Researcher: An aspartate flanked by a lysine and an arginine marks this site, on the strands of a polymer-forming cytoskeletal protein from an Acidobacteriota bacterium.

The target is: METTAAIGPSILIKGTLIANEPLTIAGRVDGTVEIKGHALTLAAGGRLTARVTAETIIIDGQVNGSLTADVRIVVRATATIEGDLLAPAISVAEGATLNGKIETMAERASLFPVAVFDAASSAA

The starting nanobody is: QVQLQESGGGLVQPGGSLRLSCAASGTDVSDDSMGWYRQAPGKERELVASIYSDGGTYYAESVEGRFTISRDNVKNTLYLQMNSLKPEDTAMYYCRDYWSDSWGQGTQVTVSS

Modeller: That is target Asp30, between Lys14 and Arg28, with both chains numbered sequentially rather than by antibody convention. All structures and binding changes here are computed, and no measurement confirms them. Substitutions are in the binder, each mutant being compared with the template, the best design so far.

Researcher: Does p.Asp32Arg leave binding better or worse?

Modeller: Far worse, by prediction. Asp32 in CDR1 forms a salt bridge with target Lys14. Arginine would confront that lysine with a like charge, which may explain why no reliable pose emerges.

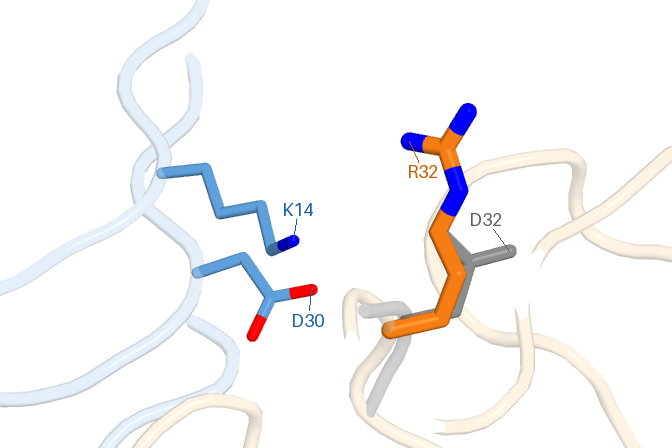
p.Asp32Arg near target Lys14 and Asp30, with the old side chain gray, the new one orange and target residues blue. The close-ups each come from a single predicted structure, whose polar contacts are dashed; a bond that most other predictions lack is treated as absent in the text.

Researcher: Would p.Asp54Ser leave binding unaffected?

Modeller: No, predicted binding drops sharply. Asp54 in CDR2 hydrogen-bonds to target Thr32 and pairs with target Arg51. Serine may be too short to replace it, though the mutant's placement is uncertain.

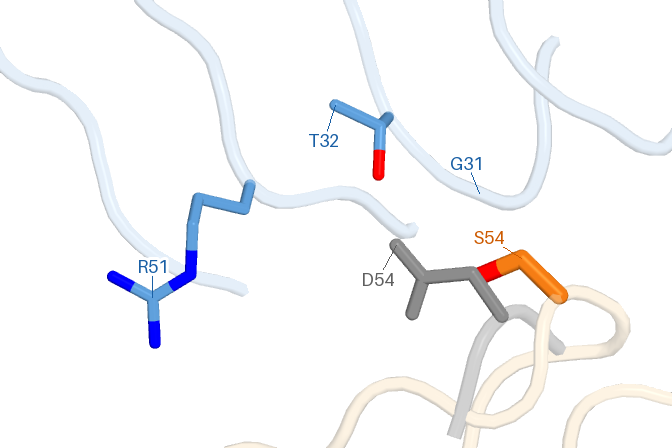
p.Asp54Ser beside target Gly31, Thr32 and Arg51.

Researcher: Does p.Tyr98Phe favour binding or disfavour it?

Modeller: Neither, the prediction suggests. This CDR3 ring still rests against target Thr49 and Asn64. Its backbone keeps a hydrogen bond to target Arg47 but loses that to Arg28. The hydroxyl seems dispensable.

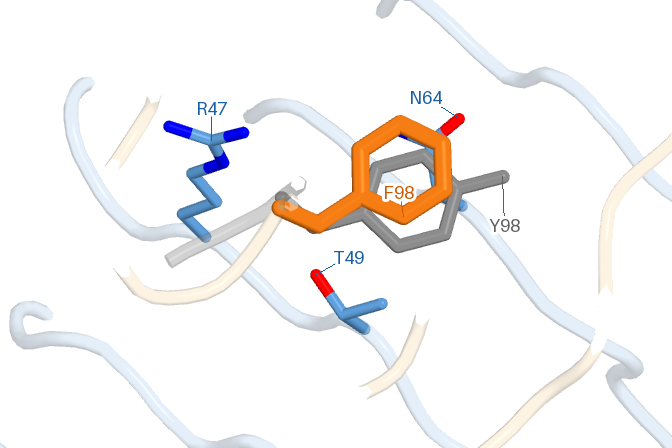
p.Tyr98Phe with target Arg47, Thr49 and Asn64.

Researcher: Is binding preserved with p.Asp54Ala?

Modeller: No, it is predicted to fall, though less than with serine. A methyl group cannot bond to target Thr32 or Arg51. With neither mutant placed reliably, their difference is unexplained.

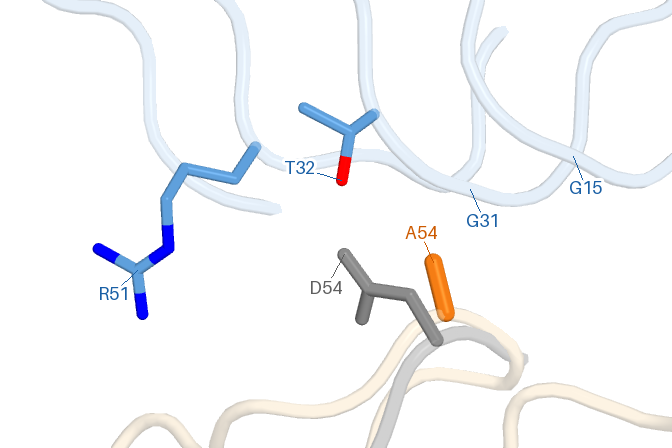
p.Asp54Ala near target Gly31, Thr32 and Arg51.

Researcher: Is p.Asp32Arg + p.Tyr52Phe + p.Tyr58Lys better or worse?

Modeller: Far worse in the model, with no dependable pose. In CDR2, Tyr52 lies against target Thr49, Arg51 and Gly65, and Tyr58 against Gly83 and Asp84. The charge reversal is damaging alone, so the tyrosine substitutions cannot be judged.

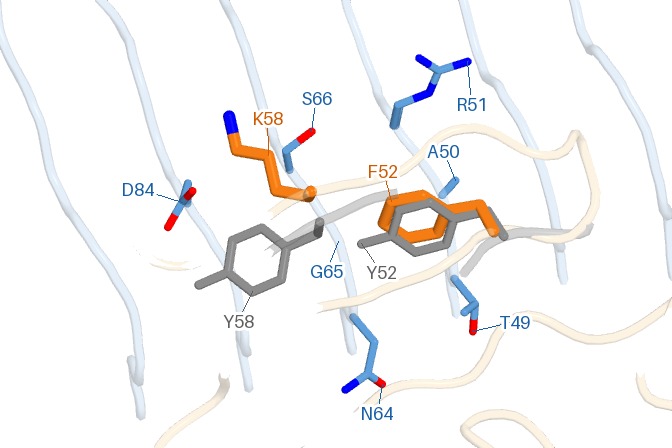
p.Tyr52Phe and p.Tyr58Lys near target Thr49, Arg51 and Asp84.

Researcher: Would binding be unchanged by p.Asp31Thr?

Modeller: Essentially, according to the prediction. Either residue at this CDR1 position only grazes target Lys14, so the charge here probably contributes little.

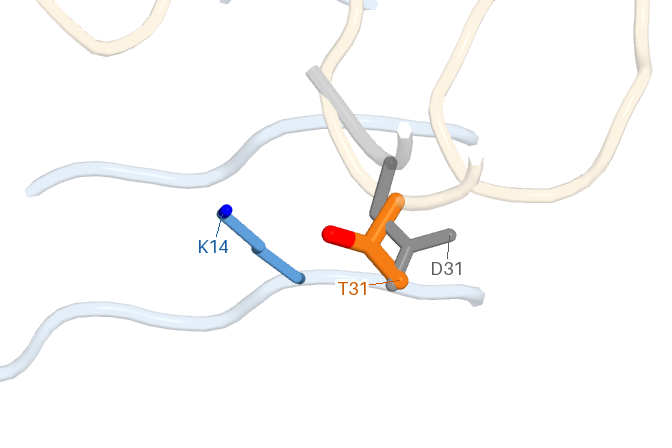
p.Asp31Thr beside target Lys14.

Researcher: Does p.Asp31Asn + p.Ser53Ala + p.Asp54Ser help or hinder?

Modeller: It hinders predicted binding greatly, leaving the pose unresolved. Asp31 is peripheral, while Ser53 in CDR2 hydrogen-bonds to target Asp30. Removing that hydroxyl could hurt, but p.Asp54Ser alone already causes a large drop.

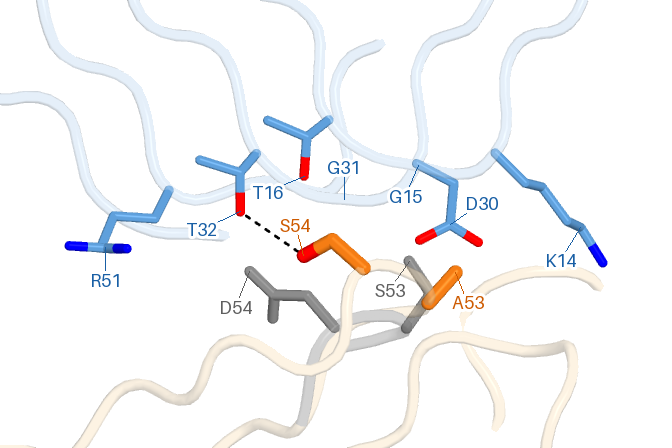
p.Asp54Ser and p.Ser53Ala near target Asp30, Thr32 and Arg51.

Researcher: Does binding survive p.Tyr98Trp?

Modeller: Yes, it is predicted to stay about level. Tryptophan still covers target Thr49 and Asn64, although the backbone bonds to target Arg28 and Arg47 disappear. The position apparently accepts different ring sizes.

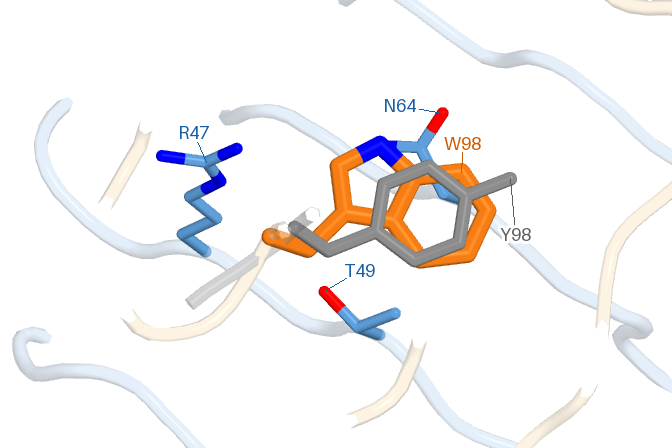
p.Tyr98Trp with target Arg47, Thr49 and Asn64.

Researcher: Where does p.Gly56Gln + p.Tyr98Thr + p.Ser100Gln leave binding?

Modeller: Better, by prediction, and it becomes the template. In CDR2, Gly56 only brushes target Arg51, whereas Gln56 lies along it and hydrogen-bonds to it. Thr98 keeps contact with target Thr49 and Asn64 but loses the backbone bonds. Gln100 in CDR3 gives up serine's faint touch on target Arg28.

Meanwhile, binder Ser53 gains a backbone bond to target Asp30, and Trp99 settles against target Arg28. Binder Asp54 meets target Gly31 and loses its salt bridge, so that pairing seems optional. No single substitution can take the credit.

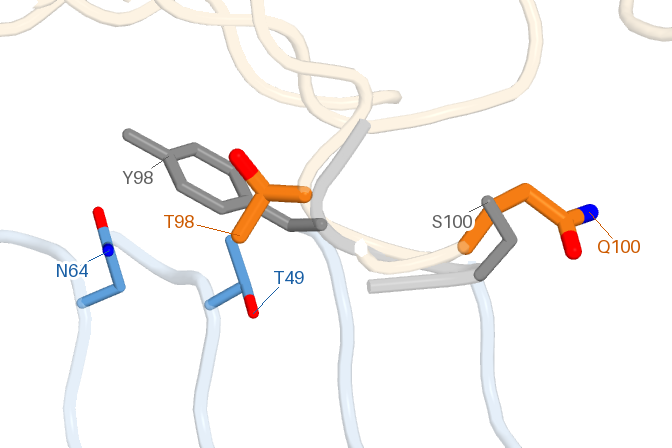
p.Tyr98Thr and p.Ser100Gln, shown with target Thr49 and Asn64.

Researcher: Would p.Asp32Glu + p.Tyr52Leu + p.Ser53Asp leave binding unaffected?

Modeller: No, expected binding falls steeply, without a trustworthy pose. Glutamate lengthens the partner of target Lys14, leucine removes the ring over target Thr49 and Arg51, and Asp53 would face the like charge of target Asp30. Any could contribute.

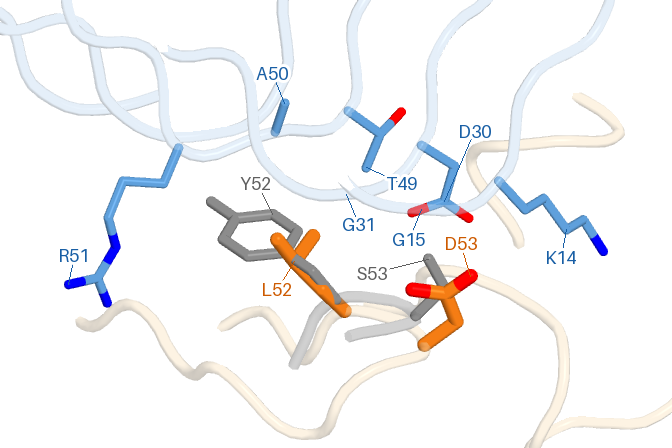
p.Tyr52Leu and p.Ser53Asp near target Asp30, Thr49 and Arg51.

Researcher: Does p.Tyr52Gln favour binding or disfavour it?

Modeller: It strongly disfavours it in the prediction. Tyrosine spans target Thr49, Ala50, Arg51 and Gly65. A flexible amide probably cannot replace that flat surface, although no firm pose is available to show it.

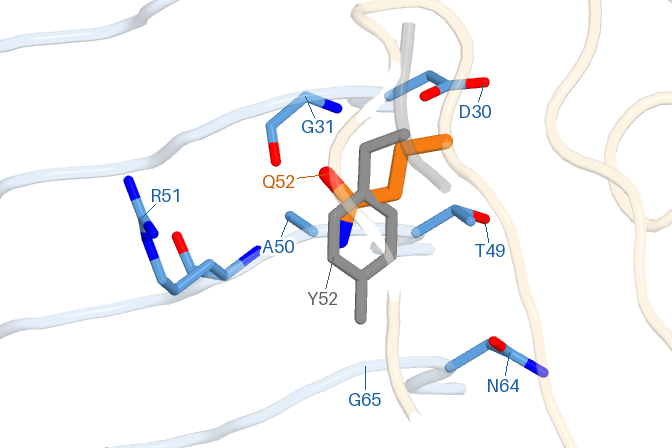
p.Tyr52Gln beside target Thr49, Ala50, Arg51 and Gly65.

Researcher: Is binding preserved with p.Ser33Leu + p.Thr98Phe + p.Trp99Tyr?

Modeller: No, computed binding is much reduced and the placement unclear. Ser33 in CDR1 sits against target Asp30 and Thr49, where leucine may crowd. Tyrosine shrinks the CDR3 ring covering target Leu12, Lys14, Arg28 and Asp30. Phe98, over target Thr49, was tolerated earlier, making the other two likelier causes.

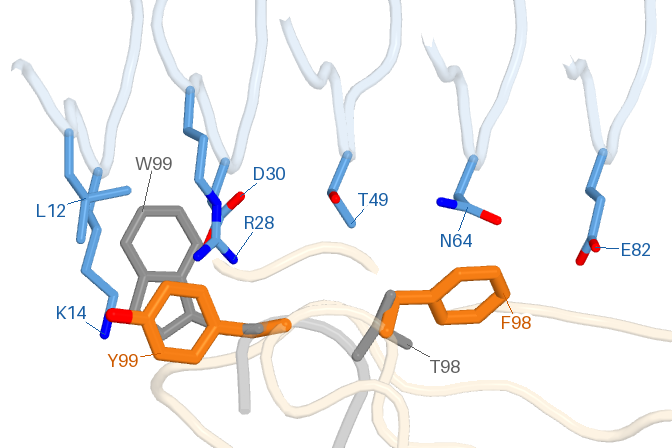
p.Trp99Tyr and p.Thr98Phe near target Leu12, Lys14, Arg28 and Thr49.

Researcher: Is p.Ser33Ala better or worse than the template?

Modeller: Far better, by prediction, and it is carried forward. The side-chain bond to target Asp30 goes, but the backbone bond and the contact with target Thr49 remain. Binder Tyr52 also gains a hydrogen bond to target Asn64. A small methyl may suit this spot better than a hydroxyl that must shed water.

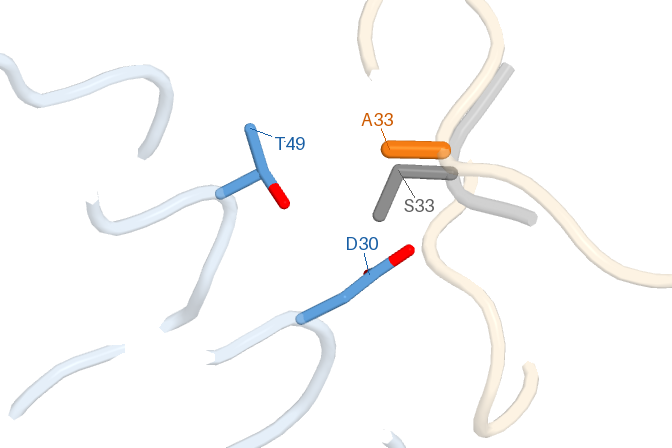
p.Ser33Ala with target Asp30 and Thr49.

Researcher: Would p.Asp32His + p.Ser53Lys + p.Tyr58Arg leave binding unchanged?

Modeller: No, it is predicted to drop heavily, with no convincing pose. Histidine removes the acid facing target Lys14, and lysine replaces a serine closely bonded to target Asp30. Arginine displaces a tyrosine now hydrogen-bonded to target Asp84. Their effects cannot be separated.

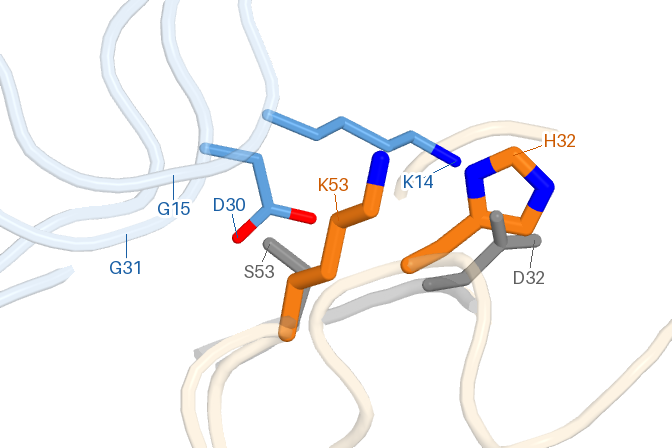
p.Ser53Lys and p.Asp32His, laid onto the earlier design's pose, near target Lys14 and Asp30.

Researcher: Does p.Asp32Arg + p.Ala33Leu + p.Tyr58Lys help or hinder?

Modeller: It hinders modelled binding severely, and the pose is doubtful. The charge reversal at target Lys14 may suffice, masking any cost of added bulk by target Thr49 or the lost ring over target Gly83.

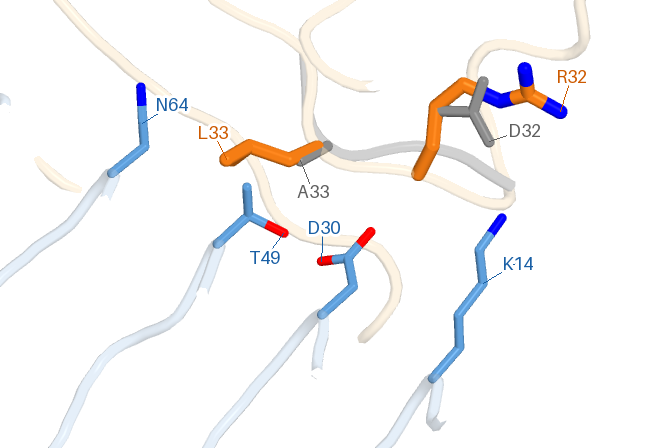
p.Ala33Leu and p.Asp32Arg, laid onto the earlier design's pose, near target Lys14, Asp30 and Thr49.

Researcher: Is binding retained with p.Asp54Glu?

Modeller: No, predicted binding is far weaker. Glutamate still bonds to target Thr32, but leaves Gly31 for Gly15 and Thr16, hydrogen-bonding to the latter. Binder Tyr52 loses its bond to target Asn64, and Gln56 its bond to target Arg51. The extra length seems to shift CDR2, so charge alone is insufficient.

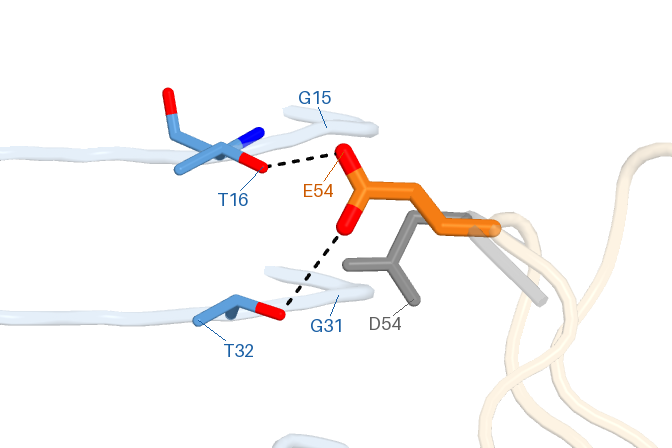
p.Asp54Glu with target Gly15, Thr16, Gly31 and Thr32.

Researcher: Is p.Ser50Asn + p.Tyr52Trp + p.Ser53Lys better or worse?

Modeller: Far worse, by prediction, with no credible placement. Binder Ser50 and Tyr52 hydrogen-bond to target Asn64, and Ser53 to target Asp30. Enlarging all three may overcrowd CDR2, though none is individually implicated.

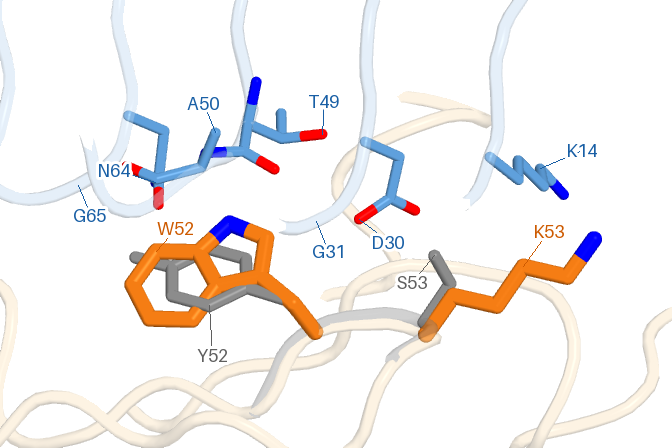
p.Tyr52Trp and p.Ser53Lys, laid onto the earlier design's pose, near target Asp30, Thr49 and Asn64.

Researcher: Would p.Tyr58Arg leave binding unaffected?

Modeller: No, expected binding drops sharply. Arginine forms a salt bridge with target Asp84 and touches Ser66, but abandons Gly83. Binder Ser50 and Tyr52 lose their bonds to target Asn64, and framework Leu47 leaves target Glu82. The new ion pair apparently cannot repay that disruption.

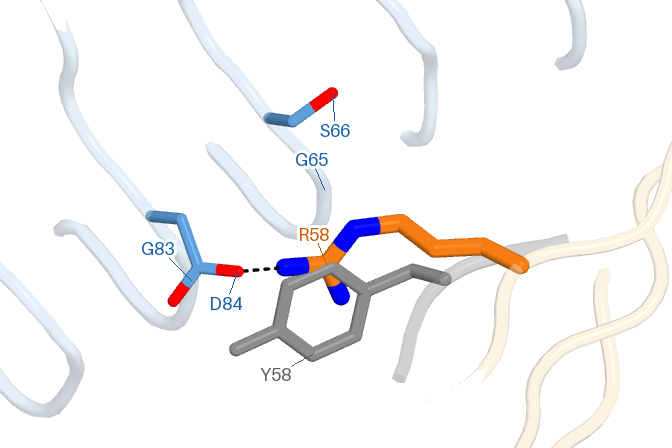
p.Tyr58Arg with target Ser66, Gly83 and Asp84.

Researcher: Does p.Trp99Phe favour binding or disfavour it?

Modeller: The model strongly disfavours it. Phenylalanine touches the same target residues, Leu12, Lys14, Arg28 and Asp30, and adds a backbone bond to target Arg47. Yet binder Ser50 and Tyr52 again release target Asn64, and Leu47 leaves target Glu82. The larger ring may seat the whole binder, though local contacts don't show how.

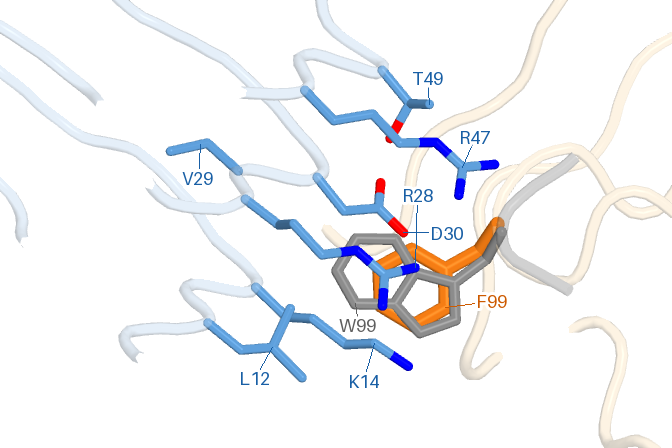
p.Trp99Phe with target Leu12, Lys14, Arg28, Asp30 and Arg47.

Researcher: Which design comes out best, and what does this target want?

Modeller: The best carries p.Ser33Ala + p.Gly56Gln + p.Tyr98Thr + p.Ser100Gln. It is predicted to bind far better than the start, with moderate confidence in its interface.

Its sequence is: QVQLQESGGGLVQPGGSLRLSCAASGTDVSDDAMGWYRQAPGKERELVASIYSDGQTYYAESVEGRFTISRDNVKNTLYLQMNSLKPEDTAMYYCRDTWQDSWGQGTQVTVSS

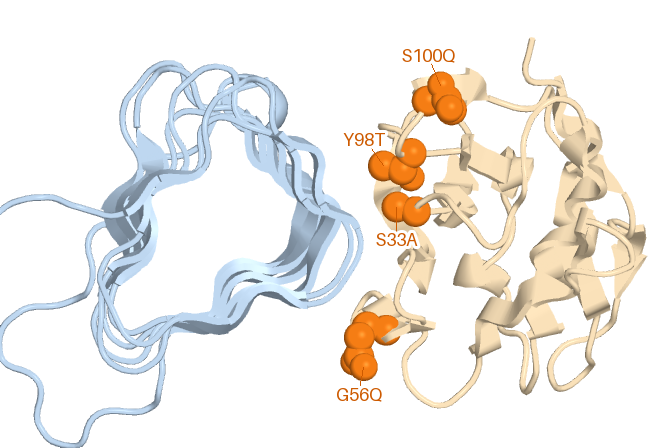
The final complex, with the target pale blue, the binder pale orange and side chains differing from the start as orange spheres.

Modeller: The predictions favour an acid at binder position 32 facing target Lys14, alanine at 33 by target Asp30, and the short aspartate at 54 by target Thr32. They favour broad rings over the strands: Tyr52 on target Thr49, Tyr58 on target Gly83 and Asp84, and Trp99 across target Leu12, Lys14 and Arg28.

Small hydroxyls at binder 50 and 53 bond to target Asn64 and Asp30, and Gln56 reaches target Arg51, though none is varied alone. Binder Tyr37 and Arg96 engage target Glu82 and remain untested. Binder positions 31 and 98 look tolerant.

The predictions argue against a positive charge facing target Lys14, lengthening or trimming binder Asp54, shrinking Trp99, and trading Tyr52 or Tyr58 for a flexible polar chain, even one that offers a salt bridge.